Q: An arginine sits on a helix of a putative lipoprotein from Paracidovorax avenae, near a loop rich in proline and aliphatic residues. What does a nanobody need to fit this site?

The target is: MKHFAIAASIAVAALASFPAEARTPVPVINLAHIAIPASPSQGRTDAQVRQAITMAAQAKGWTVAAPEAGKLVATLNVRGKHTVVVDIPYDSRSYSLLYRDSANMKYSQVNGEAVIHPNYNRWAQDLRVAIDQELLRTAPL

The starting nanobody is: QVQLVESGGGLVQAGGSLRLSCAASGFIPNILALAWYRQAPGKEREWVAAIGPLQNEIKYADSVKGRFTISRDNAKNTVYLQMNSLKPEDTAVYYCYVQSKYDYWGQGTQVTVSA

In silico complex, binder last:
Amino acid sequence: MKHFAIAASIAVAALASFPAEARTPVPVINLAHIAIPASPSQGRTDAQVRQAITMAAQAKGWTVAAPEAGKLVATLNVRGKHTVVVDIPYDSRSYSLLYRDSANMKYSQVNGEAVIHPNYNRWAQDLRVAIDQELLRTAPL
Amino acid sequence: QVQLVESGGGLVQAGGSLRLSCAASGFIPNILALAWYRQAPGKEREWVAAIGPLQNEIKYADSVKGRFTISRDNAKNTVYLQMNSLKPEDTAVYYCYVQSKYDYWGQGTQVTVSA
Repeated sequence: MKHFAIAASIAVAALASFPAEARTPVPVINLAHIAIPASPSQGRTDAQVRQAITMAAQAKGWTVAAPEAGKLVATLNVRGKHTVVVDIPYDSRSYSLLYRDSANMKYSQVNGEAVIHPNYNRWAQDLRVAIDQELLRTAPL
Repeated sequence: QVQLVESGGGLVQAGGSLRLSCAASGFIPNILALAWYRQAPGKEREWVAAIGPLQNEIKYADSVKGRFTISRDNAKNTVYLQMNSLKPEDTAVYYCYVQSKYDYWGQGTQVTVSA
């Protein structure tokens, strides 16, 4: 019988409405200076890091531009409704995912700091995970 | 099923200090952010301090910079808010927040700063 929790589900709904977490903006979290582990056999070049980042980002649906050496810019469009853009400075030893721009993400300044829809931090972290996995997969032997 | 539990709130005179703690009842994988929010009567909830997953990104609301310090003890799975030089306008319910795949909110702890 699926009725056991129906009365309790009202209590859960009341708890879920306290506080209004779904609409609460969150601080933008930059992921700075993410270390790239050295390969056991050899270090990585900047070009190898750039390629791994580009491949990982594209595999996750990001569009990647390389406006200058040592920096990529990645753009994600989600369902045609949300856009987020990150700066990705990198070298052979580290990379960063830094907020650059967004559309339809409720970005604003609150108390002197940037806040945004919670999903920005999630999408940036998803990108980080993909990049770290690609760096591991492509580590020089 | 994971619950966040705040402690350390109370009544304090202006200029005083309090230390808030927030402990999780279980494991939360892939934490993206830990933060403290507050809500004063008649106001919207506002963020106060945040720390990123790499712990090299720490942010404070302008209203608390230099007075509040967020910190994390990974061994105890606990986040802290040290609140110094408290002012009556810091009176609010303080909420712990952990962002991962899901949003986790504590029940809140009251901080009251008497003039």

A: Single mutations offer clues, each compared with the working design, the best so far. All structures and all gains or losses in binding are computed, not measured. Numbering is sequential along each chain, with no antibody scheme.

Q: What does D103N do in the nanobody's CDR3?

A: The predicted effect is negative. D103 forms a salt bridge with that arginine, target R122. Asparagine still hydrogen-bonds to it, so the lost charge is the likely cost.

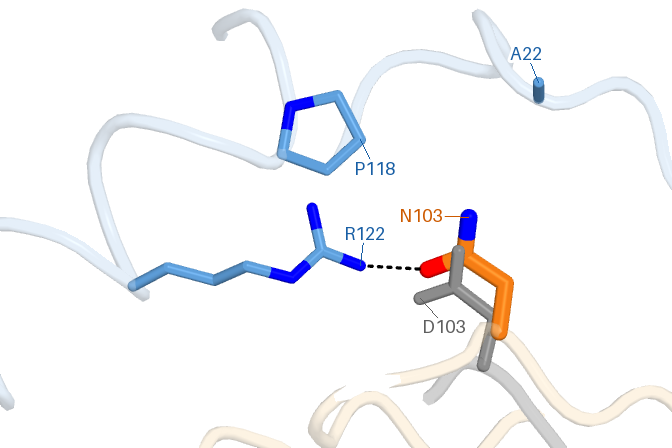
D103N, with the old side chain gray, the new one orange, and target A22, P118 and R122 blue. Each close-up shows one of several predicted models, with close polar atoms joined by dashes; the text follows the consensus of the predictions, so the two can differ.

Q: And S100G, in the same loop?

A: It is predicted to be neutral, so serine stays. This position hydrogen-bonds to target R122 through its backbone, which glycine can do too.

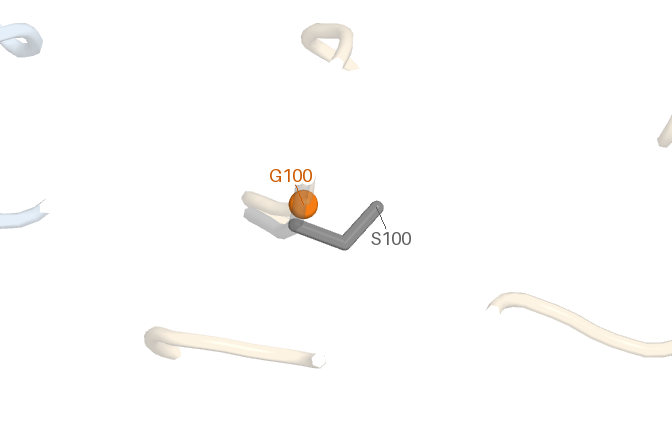
S100G, with no target residue near enough to draw.

Q: What about D103Y?

A: This variant is a far poorer predicted binder. The tyrosine and binder Q99 both rest against target P118, but the salt bridge to R122 is gone. As with asparagine, an uncharged contact seems no substitute for the carboxylate.

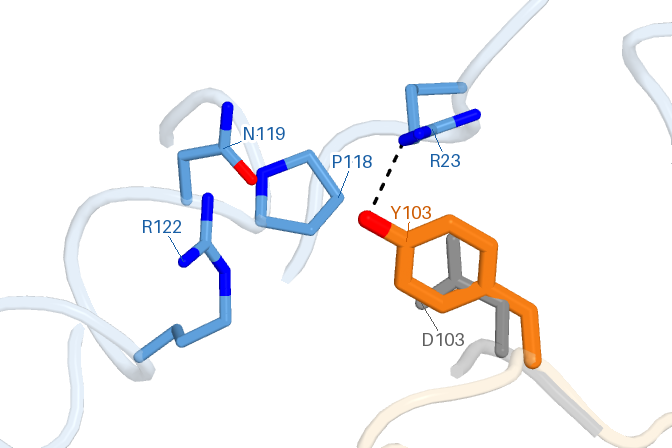
D103Y beside target R23, P118, N119 and R122.

Q: How does A50D fare in CDR2?

A: It is predicted to be strongly deleterious. A50 lies against target P27, and with aspartate the complex cannot be modelled reliably. Burying a charge beside a nonpolar proline ring is probably costly.

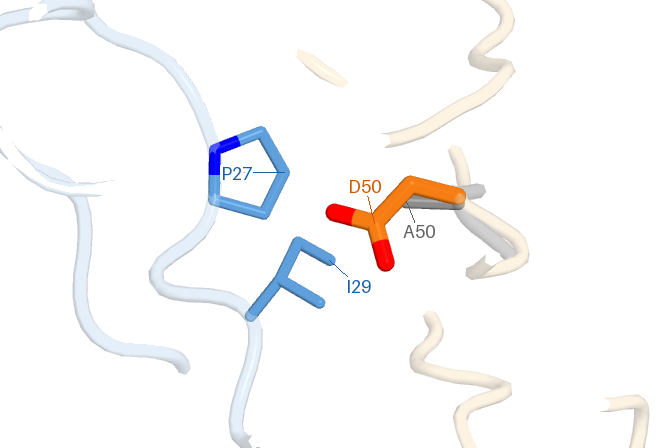
A50D laid onto the earlier design's pose, with target P27 and I29.

Q: And P53E, also in CDR2?

A: It is predicted to bind more weakly. Glutamate gains a salt bridge to target R128, and the backbone of binder W47 bonds to target N111. However, binder positions 53 and 54 both lose contact with target L31, and that hydrophobic contact may be worth more.

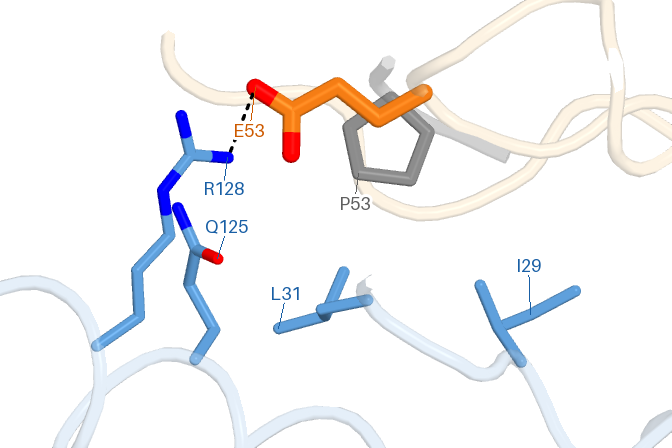
P53E with target I29, L31, Q125 and R128.

Q: Back in CDR3, what happens with K101S?

A: Predicted binding is about the same, and lysine is retained. Its backbone hydrogen bond to target R122 fades to a glancing contact with serine, suggesting that this bond is dispensable.

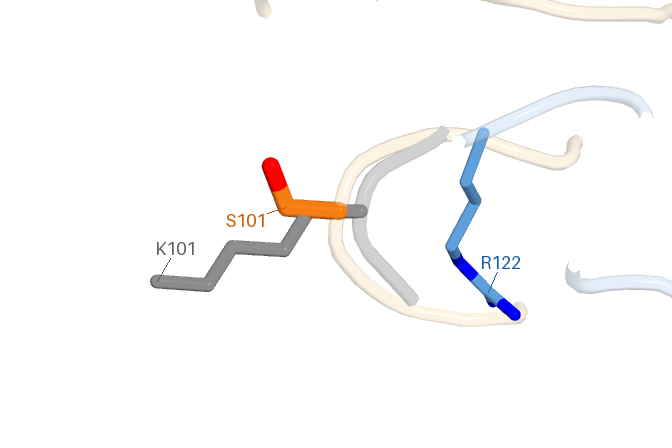
K101S next to target R122.

Q: What does Q99Y do nearby?

A: The predicted effect is strongly negative. Q99 hydrogen-bonds to target N121 and the backbone of P118, while the variant has no dependable placement. A bulky ring probably cannot fit where the amide does.

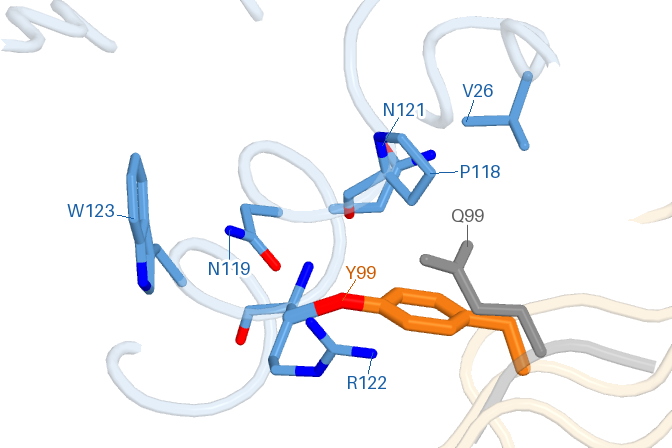
Q99Y among target V26, P118, N119, N121, R122 and W123.

Q: What about E57Y in CDR2?

A: The modelled interface deteriorates sharply. E57 touches target N30, and tyrosine adds contact with I29 and a hydrogen bond to the V28 backbone. Meanwhile, binder K59 loses its own bond to V28, and framework W105 leaves target E21. Accommodating the ring may cost more than it brings.

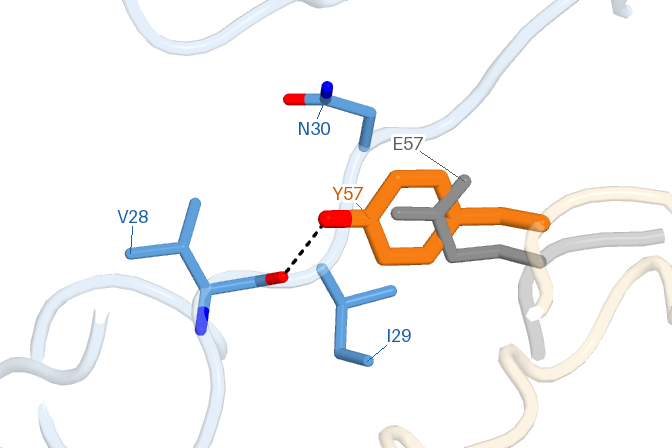
E57Y alongside target V28, I29 and N30.

Q: And Q99K?

A: It is a much poorer predicted binder. Glutamine's hydrogen bonds give way to an uncertain binding arrangement. Lysine brings positive charge near target R122, but since tyrosine also fares badly, losing an amide that both donates and accepts hydrogen bonds is the simpler inference.

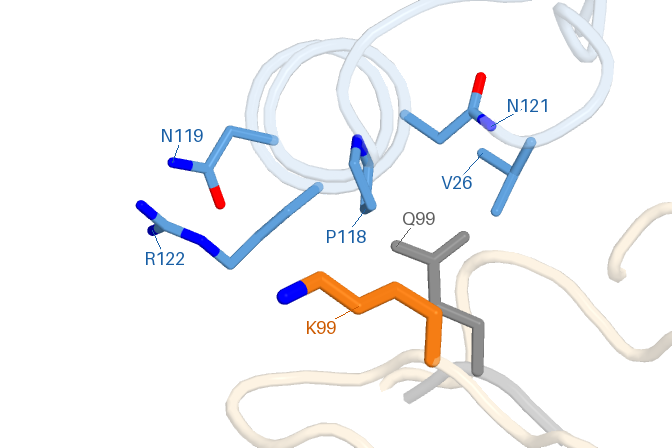
Q99K among target V26, P118, N119, N121 and R122.

Q: How does S100W compare with the working design?

A: It is predicted to bind far more weakly. The backbone bond to target R122 survives, but binder W105 loses target E21. Given that glycine is tolerated, tryptophan's bulk may disturb how CDR3 sits.

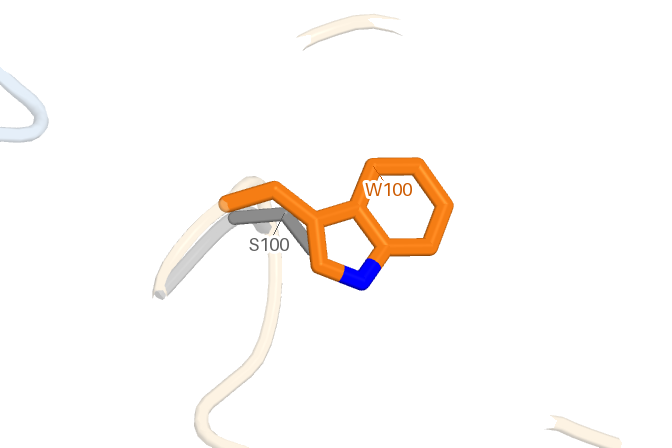
S100W, with no target residue within drawing range.

Q: What about K101I?

A: The predicted effect is neutral, and it is not adopted. The backbone bond to target R122 gives way to marginal contact, while binder W47 gains contact with target V110. Together with K101S, this suggests that lysine contributes little here.

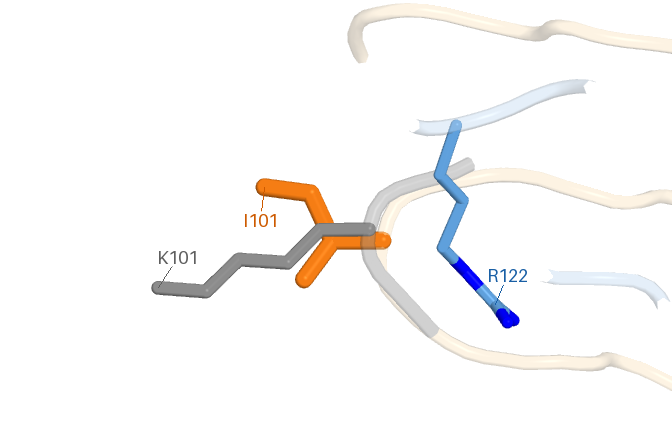
K101I next to target R122.

Q: What follows from N56R in CDR2?

A: It is predicted to be highly deleterious. Arginine keeps asparagine's hydrogen bond to the target's A32 backbone and adds one to that of H33. Yet binder L54 loses target L31, and binder W105 loses target E21, so the longer side chain may unsettle the wider fit.

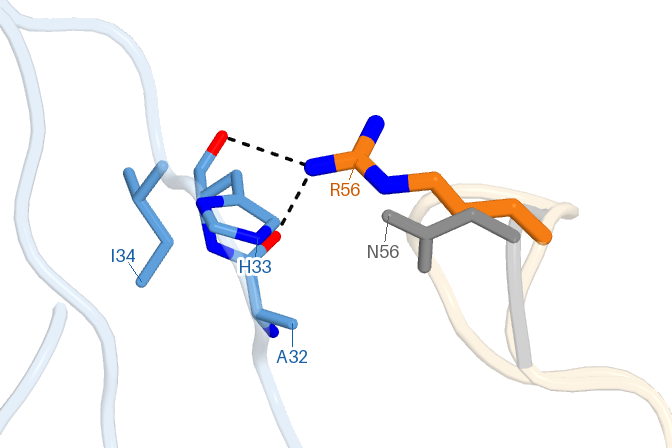
N56R with target A32, H33 and I34, the old binder laid onto the new pose.

Q: And K59L, further along CDR2?

A: This variant is a better predicted binder and replaces the starting sequence as the working design. Lysine hydrogen-bonds to the target's V28 backbone and lies against E113, whereas leucine only grazes P27, V28 and I29. These contacts do not explain the gain, though leucine may be cheaper to shield from water beside that nonpolar stretch.

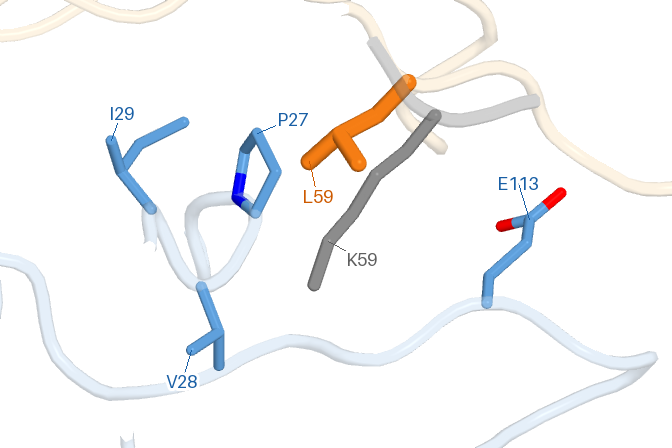
K59L with target P27, V28, I29 and E113.

Q: On that background, what does G52I do in CDR2?

A: The modelled interface improves, and the mutation is kept. Glycine scarcely reaches target I29, while isoleucine settles against it, plausibly filling a hydrophobic gap.

The pose also shifts, which may contribute. Binder Q55 meets target N30 and L31, and the backbone of binder W47 bonds to target N111. Binder A33, A50 and P53 lose their respective contacts with target I29, P27 and L31.

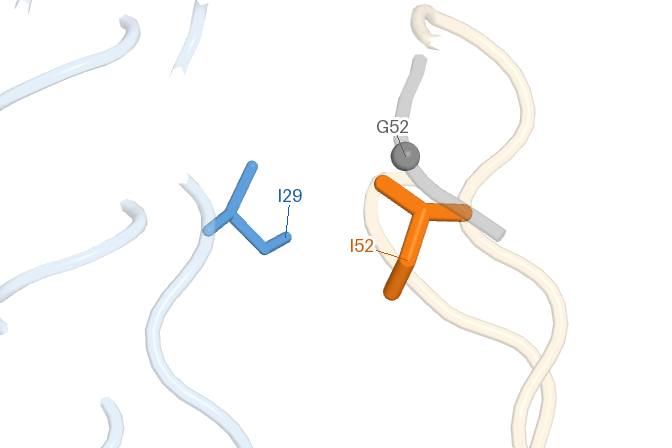
G52I beside target I29.

Q: What about L59I?

A: Predicted binding is essentially unchanged, so leucine stays. In the shifted pose L59 touches target E113, and isoleucine reaches P27 as well. Either aliphatic shape appears to serve.

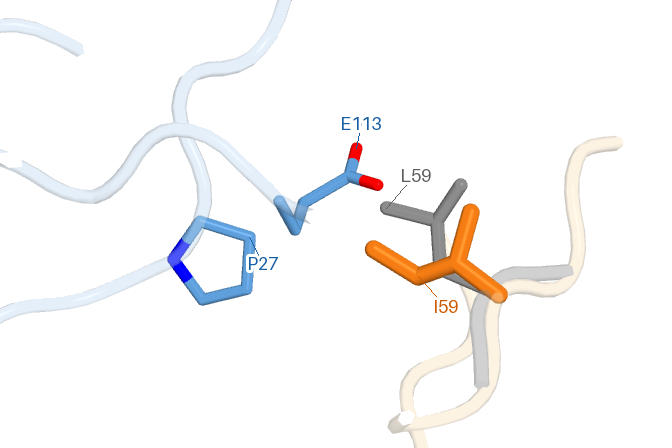
L59I with target P27 and E113.

Q: And A33M, in CDR1?

A: It is predicted to bind more tightly and joins the working design. Alanine now only brushes target I29, whereas methionine lies against both P27 and I29. Its long, flexible, nonpolar side chain probably spans space that alanine leaves empty.

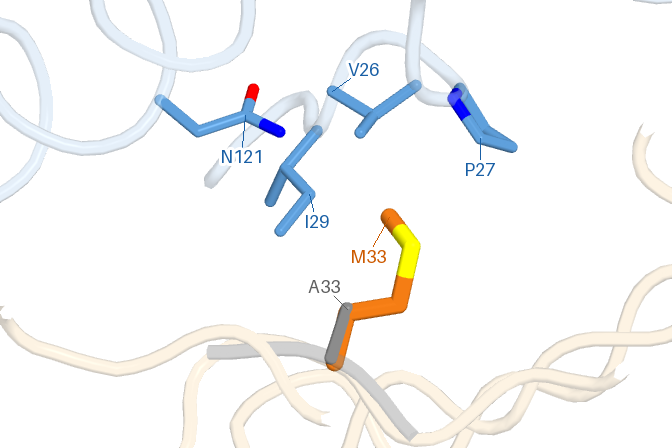
A33M with target V26, P27, I29 and N121.

Q: Which design comes out best overall?

A: A33M+G52I+K59L, a far better predicted binder than the start, with a confidently modelled interface.

Its sequence is: QVQLVESGGGLVQAGGSLRLSCAASGFIPNILMLAWYRQAPGKEREWVAAIIPLQNEILYADSVKGRFTISRDNAKNTVYLQMNSLKPEDTAVYYCYVQSKYDYWGQGTQVTVSA

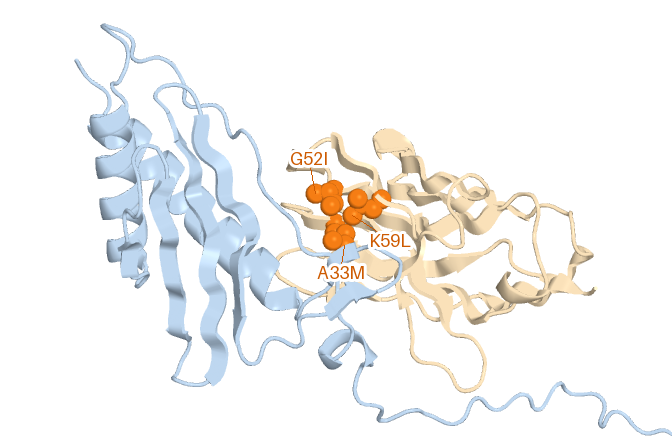
The whole final complex, with the target pale blue, the binder pale orange, and the side chains from A33M+G52I+K59L as orange spheres.

Q: So what does this target want from a binder?

A: The predictions favor nonpolar side chains along the target's P27 to L31 loop: methionine at binder position 33, isoleucine at 52, and leucine or isoleucine nearby at 59, with L54 covering target L31. At the target's helix they favor specific polar partners, namely the charge of binder D103 for R122 and the amide of binder Q99 for P118 and N121. Binder position 100 accepts serine or glycine, and 101 tolerates varied chemistry.

The modelled interface also rests on binder Y37, Y97 and W105 along target E21 to V26, binder E46, W47 and D62 around target N111, and binder L32 against the helix, although no variant tests these positions.

The predictions argue against removing the charge at binder position 103, replacing the amide at 99, placing acids at 50 or 53, and adding bulk at 56, 57 or 100. They also disfavor buying a new hydrogen bond or salt bridge at the expense of the fit against target L31.